# Fitting a nanobody to an acidic site on an efflux pump protein

How does a binder grip a surface where acidic side chains lie among exposed hydrophobic ones? Carboxylates give up water reluctantly, while their nonpolar neighbours favour burial. That is the problem posed by a patch of strands and loops on our target, an RND efflux pump membrane fusion protein barrel-sandwich domain-containing protein from Rhodobacterales.

Target sequence: MTLKPIVFLLALGPGAALAQEAERFDCLIDPSQVLEIGSATDGVIEQVFVSRGDSVKAGDMIAKLESKAEEAQLTYARERAQDMGPIEIARSKVTLLQKAADRATEMGKRNVMADAQVQEAQTSAEVAQLELRAAELDQNLAKLDLERVEAQLERREIRSPIDGIVITRMMGPGEYVYSQTPVAQLAQIDPLHVEVFLPTSMYDQVKAGQVARVYPAAPVGGEYDAKVIVVDKVFDAASDTFGVRLALANPEGKLPAGIDCTVSFPQP

Starting nanobody: QLQLVESGGGLVQAGGSMRLSCAASGSIRRYFTGWHRQAPGKQRELVAAIILRRPKYDDSVKGRFTISRDNTKNTVYLQMNSLKVEDTAVYYCARRPLRDRGKTYWGQGTQVTVSS

Every structure and outcome here is computed, and none is measured. Each mutant is compared with the parent, the best design so far. Numbering is sequential along each chain and follows no antibody scheme. All swaps are in the nanobody, whose binding loops are CDR1, CDR2 and CDR3.

## 1. F32H and I51W

In CDR1, Phe32 rests against target Ala238 and Ser239; in CDR2, Ile51 meets target Phe197. Do F32H and I51W together compromise recognition of the target?

Yes, predicted recognition suffers, and the parent stays. The mutant cannot be placed reliably on the target. Tryptophan may be too bulky here, but the two swaps cannot be judged separately.

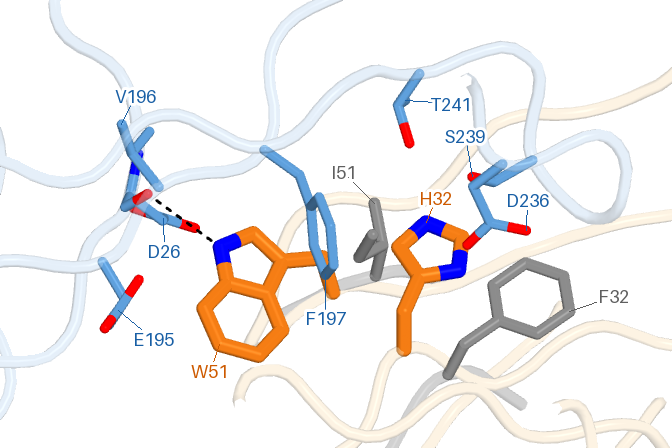
F32H and I51W near target Phe197, Asp236 and Ser239, with old side chains gray, new ones orange and target residues blue. The close-ups each come from a single predicted structure, whose polar contacts are dashed; the text goes by what most predictions agree on, which may be fewer bonds.

## 2. L52K and R96I

Leu52 of CDR2 lies along target Asp26, Cys27 and Leu28, while Arg96 of CDR3 forms a salt bridge with target Asp236. Is the effect of L52K plus R96I on affinity positive, negative, or null?

Negative, by prediction, and no dependable binding geometry emerges. One swap puts charge into a packing contact and the other removes an ion pair, so either could be responsible.

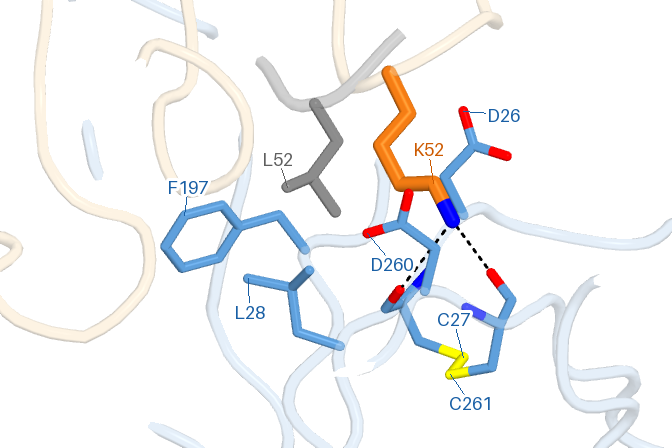
L52K beside target Asp26, Cys27 and Leu28.

## 3. R30Y

Arg30 of CDR1 leans on target Leu28 and pairs with target Asp30. Does binding survive R30Y intact?

No, modelled binding weakens, and the mutant's position is uncertain. Tyrosine can pack and donate a hydrogen bond, but in this parent that apparently does not make up for the lost arginine.

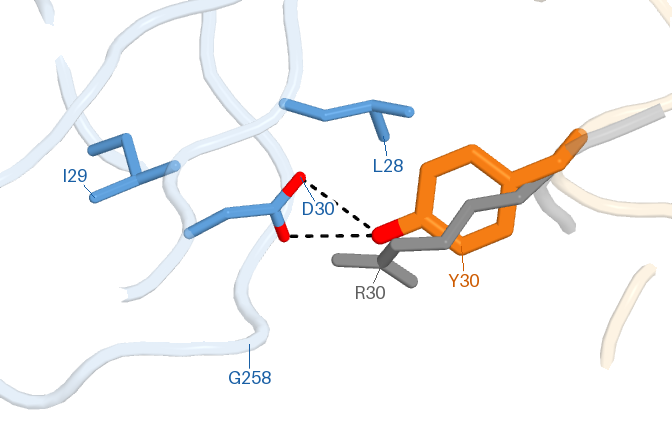
R30Y beside target Leu28 and Asp30.

## 4. F32A

The ring of binder Phe32 touches the target loop at Ala238 and Ser239. Would you expect F32A, which leaves only a methyl group, to destabilise the complex?

No, the complex is predicted to be more stable, and this mutant becomes the parent. Ala32 makes no lasting target contact. Binder Ile51 now reaches target Ser239, while binder Arg53 loses its salt bridge to target Asp260. Removing the ring may let the target loop settle closer to CDR2.

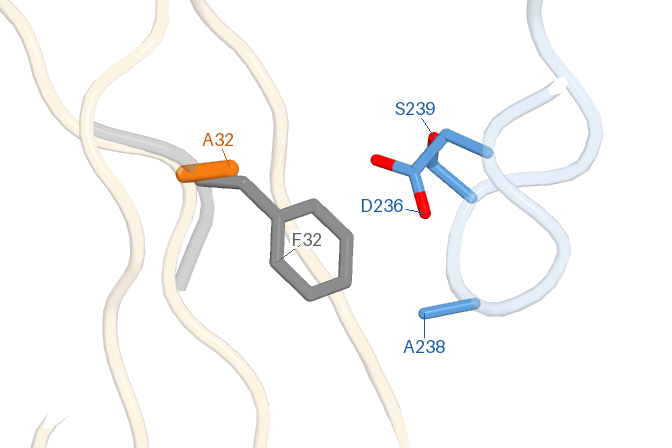
F32A near target Asp236, Ala238 and Ser239.

## 5. K56N and R99S

Lys56 of CDR2 lies against target Asp240. Arg99 of CDR3 hydrogen-bonds to the target's Pro31 backbone and His193 and pairs with its Glu195, though close to the like charge of target Arg245. Do K56N and R99S compromise recognition?

Yes, severely in the prediction, leaving no trustworthy arrangement to inspect. Serine is probably too short to reach arginine's partners, although this pair of swaps cannot assign the blame.

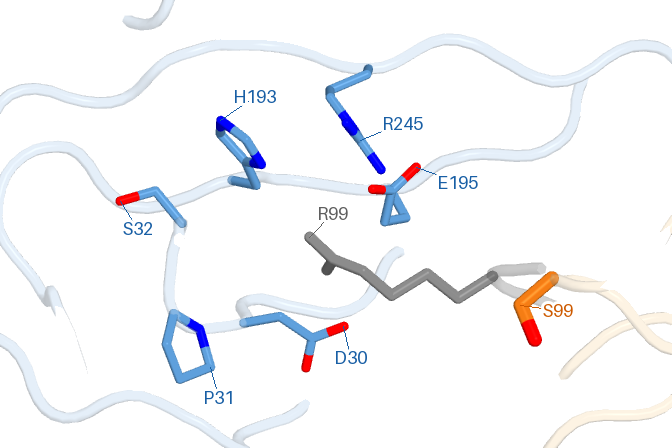
R99S near target Pro31, His193, Glu195 and Arg245.

## 6. R99Y

Binder Arg99 has polar links to target Pro31, His193 and Glu195, with target Arg245 nearby. Is the effect of R99Y on affinity positive, negative, or null?

The computed effect is strongly negative, with no clear binding mode. Any relief of charge repulsion seems outweighed, perhaps because a rigid ring cannot mimic arginine's flexible reach and hydrogen bonding.

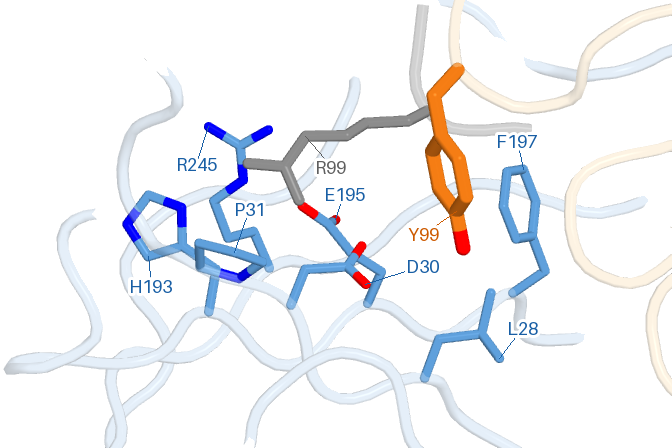
R99Y near target His193, Glu195, Phe197 and Arg245.

## 7. K56L and R96M

Binder Lys56 touches target Asp240, and binder Arg96 pairs with target Asp236. Does binding survive K56L and R96M intact?

No, predicted binding falls sharply, and the new contacts are unresolved. Withdrawing two positive charges from an acidic loop is a plausible cause. Both mutants lacking Arg96 have lost ground, but each carries a second swap.

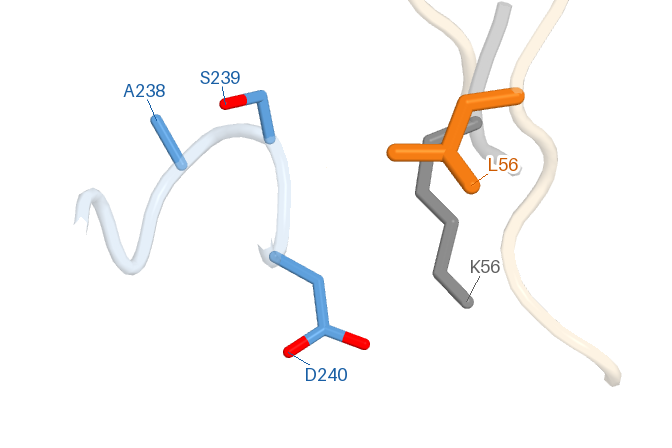
K56L beside target Ala238, Ser239 and Asp240.

## 8. R30Y on the Ala32 parent

With F32A in place, binder Arg30 still contacts target Leu28 and bridges to target Asp30. Would you expect R30Y to destabilise this complex?

Yes, the predicted destabilisation is large, and the nanobody finds no convincing placement. Trimming binder position 32 evidently does not compensate for losing this arginine.

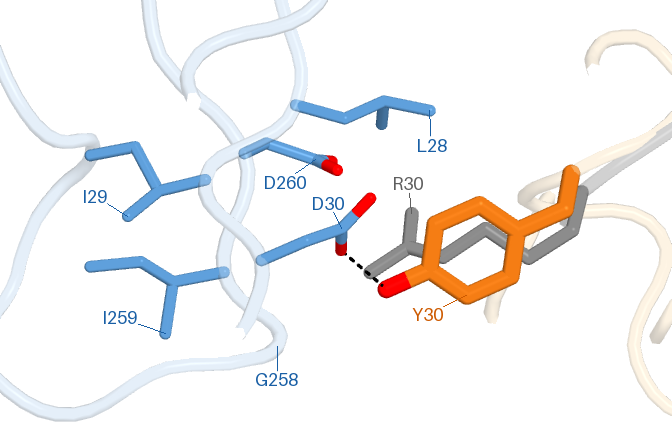
R30Y near target Leu28, Asp30 and Asp260.

## 9. R99S

Here binder Arg99, the partner of target Pro31, His193 and Glu195, is shortened while binder Lys56 stays. Does R99S alone compromise recognition?

Yes, modelled recognition is much poorer, with no reliable geometry. This swap could therefore account for the loss in mutant 5. Since serine and tyrosine both fail, this parent probably depends on arginine's combination of length, charge and hydrogen bonding.

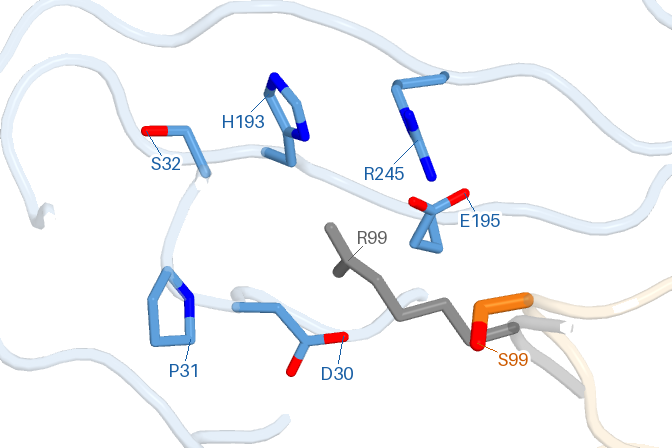
R99S beside target Pro31, His193 and Glu195.

## 10. R30Y, R54L and K56N

Binder Arg30 engages target Leu28 and Asp30; in CDR2, Arg54 touches target Pro199 and Lys56 touches target Asp240. Is the joint effect of R30Y, R54L and K56N on affinity positive, negative, or null?

Negative in the model, so the parent stands. Tyr30 keeps contact with target Leu28 and hydrogen-bonds to target Asp30. Leu54 nestles against target Leu198, Pro199 and Thr241, while Asn56 bonds to the target's Ala238 backbone and touches its Ser239. Binder Ile51 gains target Thr241, and binder Leu52 loses target Cys27. The setback is smaller than in mutant 8, suggesting that the CDR2 pair partly offsets R30Y.

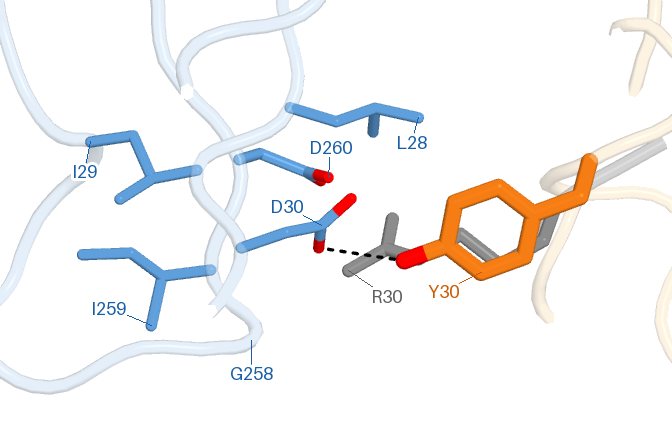
R30Y near target Leu28, Ile29 and Asp30.

## 11. R30F

Binder Arg30 offers packing to target Leu28 and charge to target Asp30. Does binding survive R30F intact?

No, it is predicted to weaken greatly, and the ring's contacts cannot be established. With neither charge nor hydroxyl, phenylalanine probably leaves target Asp30 without a polar partner.

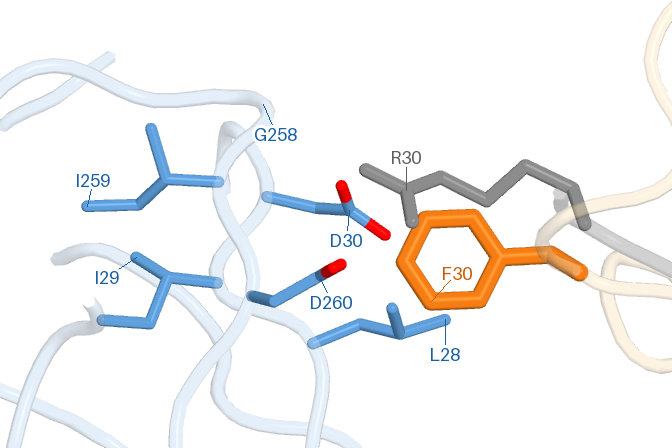
R30F, overlaid on the parent's pose, near target Leu28 and Asp30.

## 12. T33L, R54L and K56N

Thr33 of CDR1 has no persistent target contact, while binder Arg54 and Lys56 touch target Pro199 and Asp240, respectively. Would you expect T33L, R54L and K56N to destabilise the complex?

No, computed stability rises, and all three swaps enter the parent. Leu54 covers target Leu198, Pro199 and Thr241; Asn56 hydrogen-bonds to the target's Ala238 backbone and meets its Ser239. Leucine plausibly suits that largely nonpolar patch, and an amide the exposed backbone. Leu33 has no regular target partner but might act indirectly, so no single swap earns the credit.

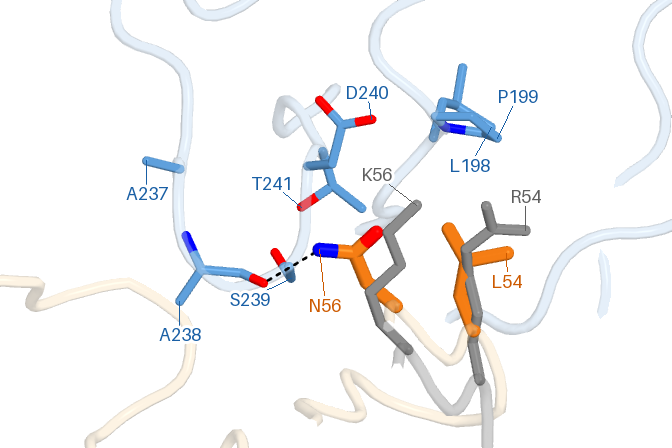
R54L and K56N near target Leu198, Pro199, Ala238 and Ser239.

## 13. R53P

Arg53 of CDR2 lies against target Asp26 and forms a salt bridge with it. Does R53P compromise recognition?

Yes, predicted recognition declines. Pro53 still touches target Asp26, but the ion pair is gone. The missing charge is a likely cause, though proline may also strain the loop.

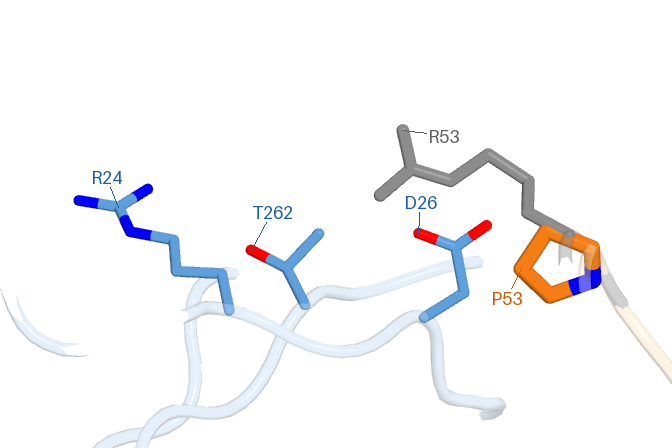
R53P near target Arg24, Asp26 and Thr262.

## 14. I51W

Binder Ile51 now sits among target Phe197, Ser239 and Thr241. Is the effect of I51W on affinity positive, negative, or null?

Strongly negative, as modelled, with no well-defined complex. A space that fits isoleucine probably cannot hold an indole ring, which would also help explain mutant 1.

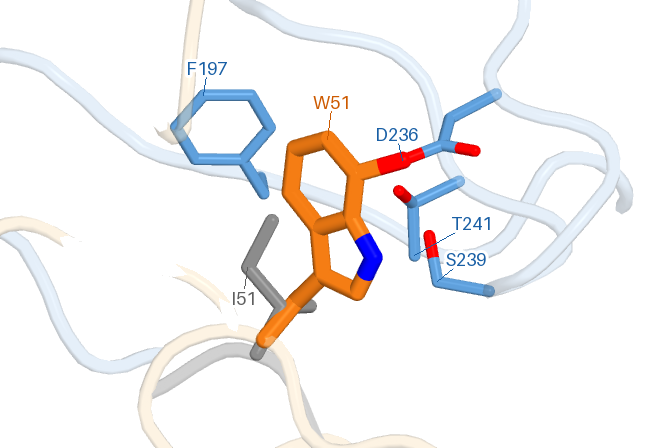
I51W beside target Phe197, Ser239 and Thr241.

## 15. R30Y and G102T

Binder Arg30 retains its contact with target Leu28 and its bridge to target Asp30. Gly102 of CDR3 has no consistent target partner. Does binding survive R30Y and G102T intact?

Yes, and it is predicted to improve, so both swaps are kept. Tyr30 rests on target Leu28 and Asp30 and hydrogen-bonds to the latter; Thr102 makes no lasting contact. Binder Arg29 gains a hydrogen bond to the target's Ile259 backbone, and binder Arg101 meets target Phe197 and pairs with target Asp236. Meanwhile, binder Leu54 leaves target Thr241, and binder Arg99 loses its bridge to target Glu195.

Threonine may reshape CDR3 by restricting its backbone. However, the parent also differs from those in the earlier R30Y mutants, so the gain cannot be assigned to G102T alone.

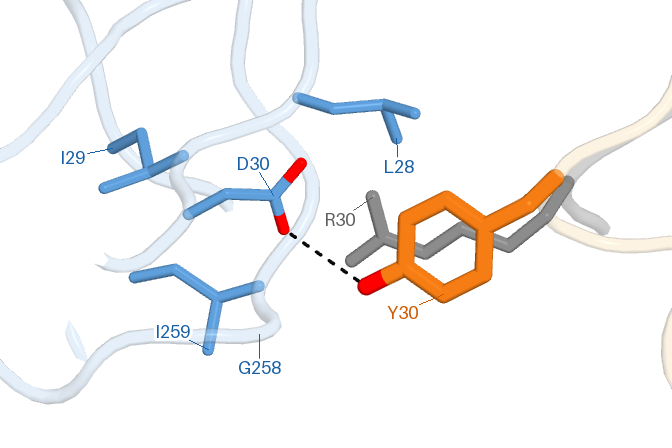
R30Y near target Leu28, Asp30 and Gly258.

## 16. L52R

Binder Leu52 fits against target Asp26, Cys27, Leu28 and Phe197. Would you expect L52R to destabilise the complex?

Yes, predicted stability drops steeply. Arg52 touches only target Asp26. Binder Tyr30 loses target Asp30, and binder Arg29 loses its bond to target Ile259. New contacts from binder Leu54 to target Leu198 and from binder Arg99 to target Asp30, a salt bridge, do not compensate. This spot appears to need a nonpolar side chain despite the nearby acids, consistent with mutant 2.

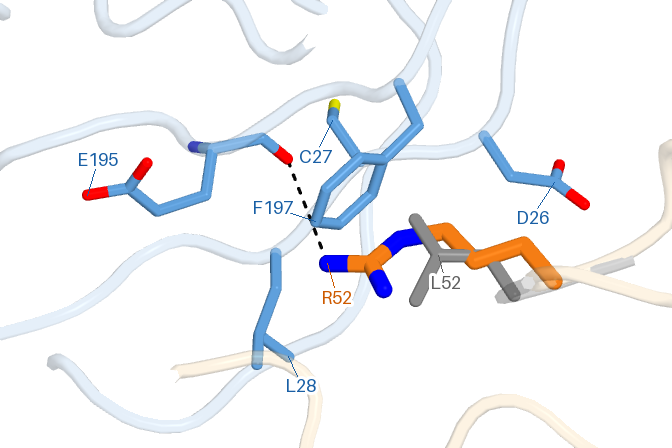
L52R near target Asp26, Cys27, Leu28 and Phe197.

## What this target wants

The best design is mutant 15, carrying R30Y, F32A, T33L, R54L, K56N and G102T. Its predicted binding is far better than that of the starting nanobody, with moderate confidence in the modelled interface.

Final sequence: QLQLVESGGGLVQAGGSMRLSCAASGSIRYYALGWHRQAPGKQRELVAAIILRLPNYDDSVKGRFTISRDNTKNTVYLQMNSLKVEDTAVYYCARRPLRDRTKTYWGQGTQVTVSS

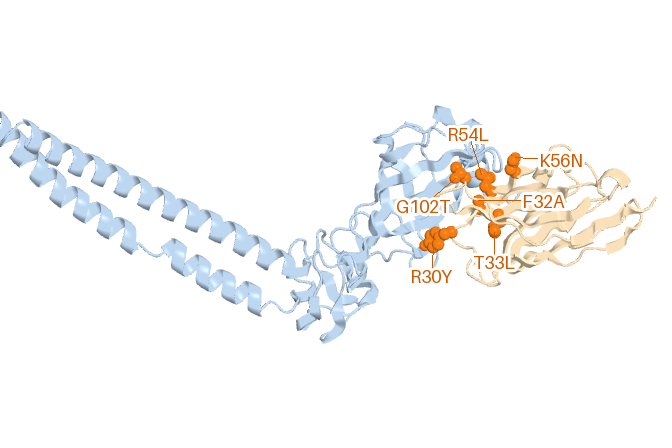
The final complex, with the target pale blue, the binder pale orange and side chains that differ from the start as orange spheres.

The predictions favour a hydrophobic centre of medium-sized side chains: binder Ile51, Leu52 and Leu98 around target Phe197, with Leu52 also covering target Leu28. Positive charge fits around that centre, where binder Arg29 meets target Asp260, binder Arg53 meets target Asp26, and binder Arg96 and Arg101 meet target Asp236. Of those four arginines, only Arg53 is tested alone. Binder Arg99 also seems worth keeping, since replacing it is costly in an earlier parent, although the final contacts do not explain its role.

The models also prefer a small residue at binder position 32, and Leu54 with a backbone-bonding Asn56 when introduced alongside Leu33. Binder position 30 appears to need a polar partner for target Asp30: arginine, or tyrosine in the company of the other final swaps. On the binder, the predictions argue against great bulk at 51, positive charge at 52, proline at 53 and phenylalanine at 30.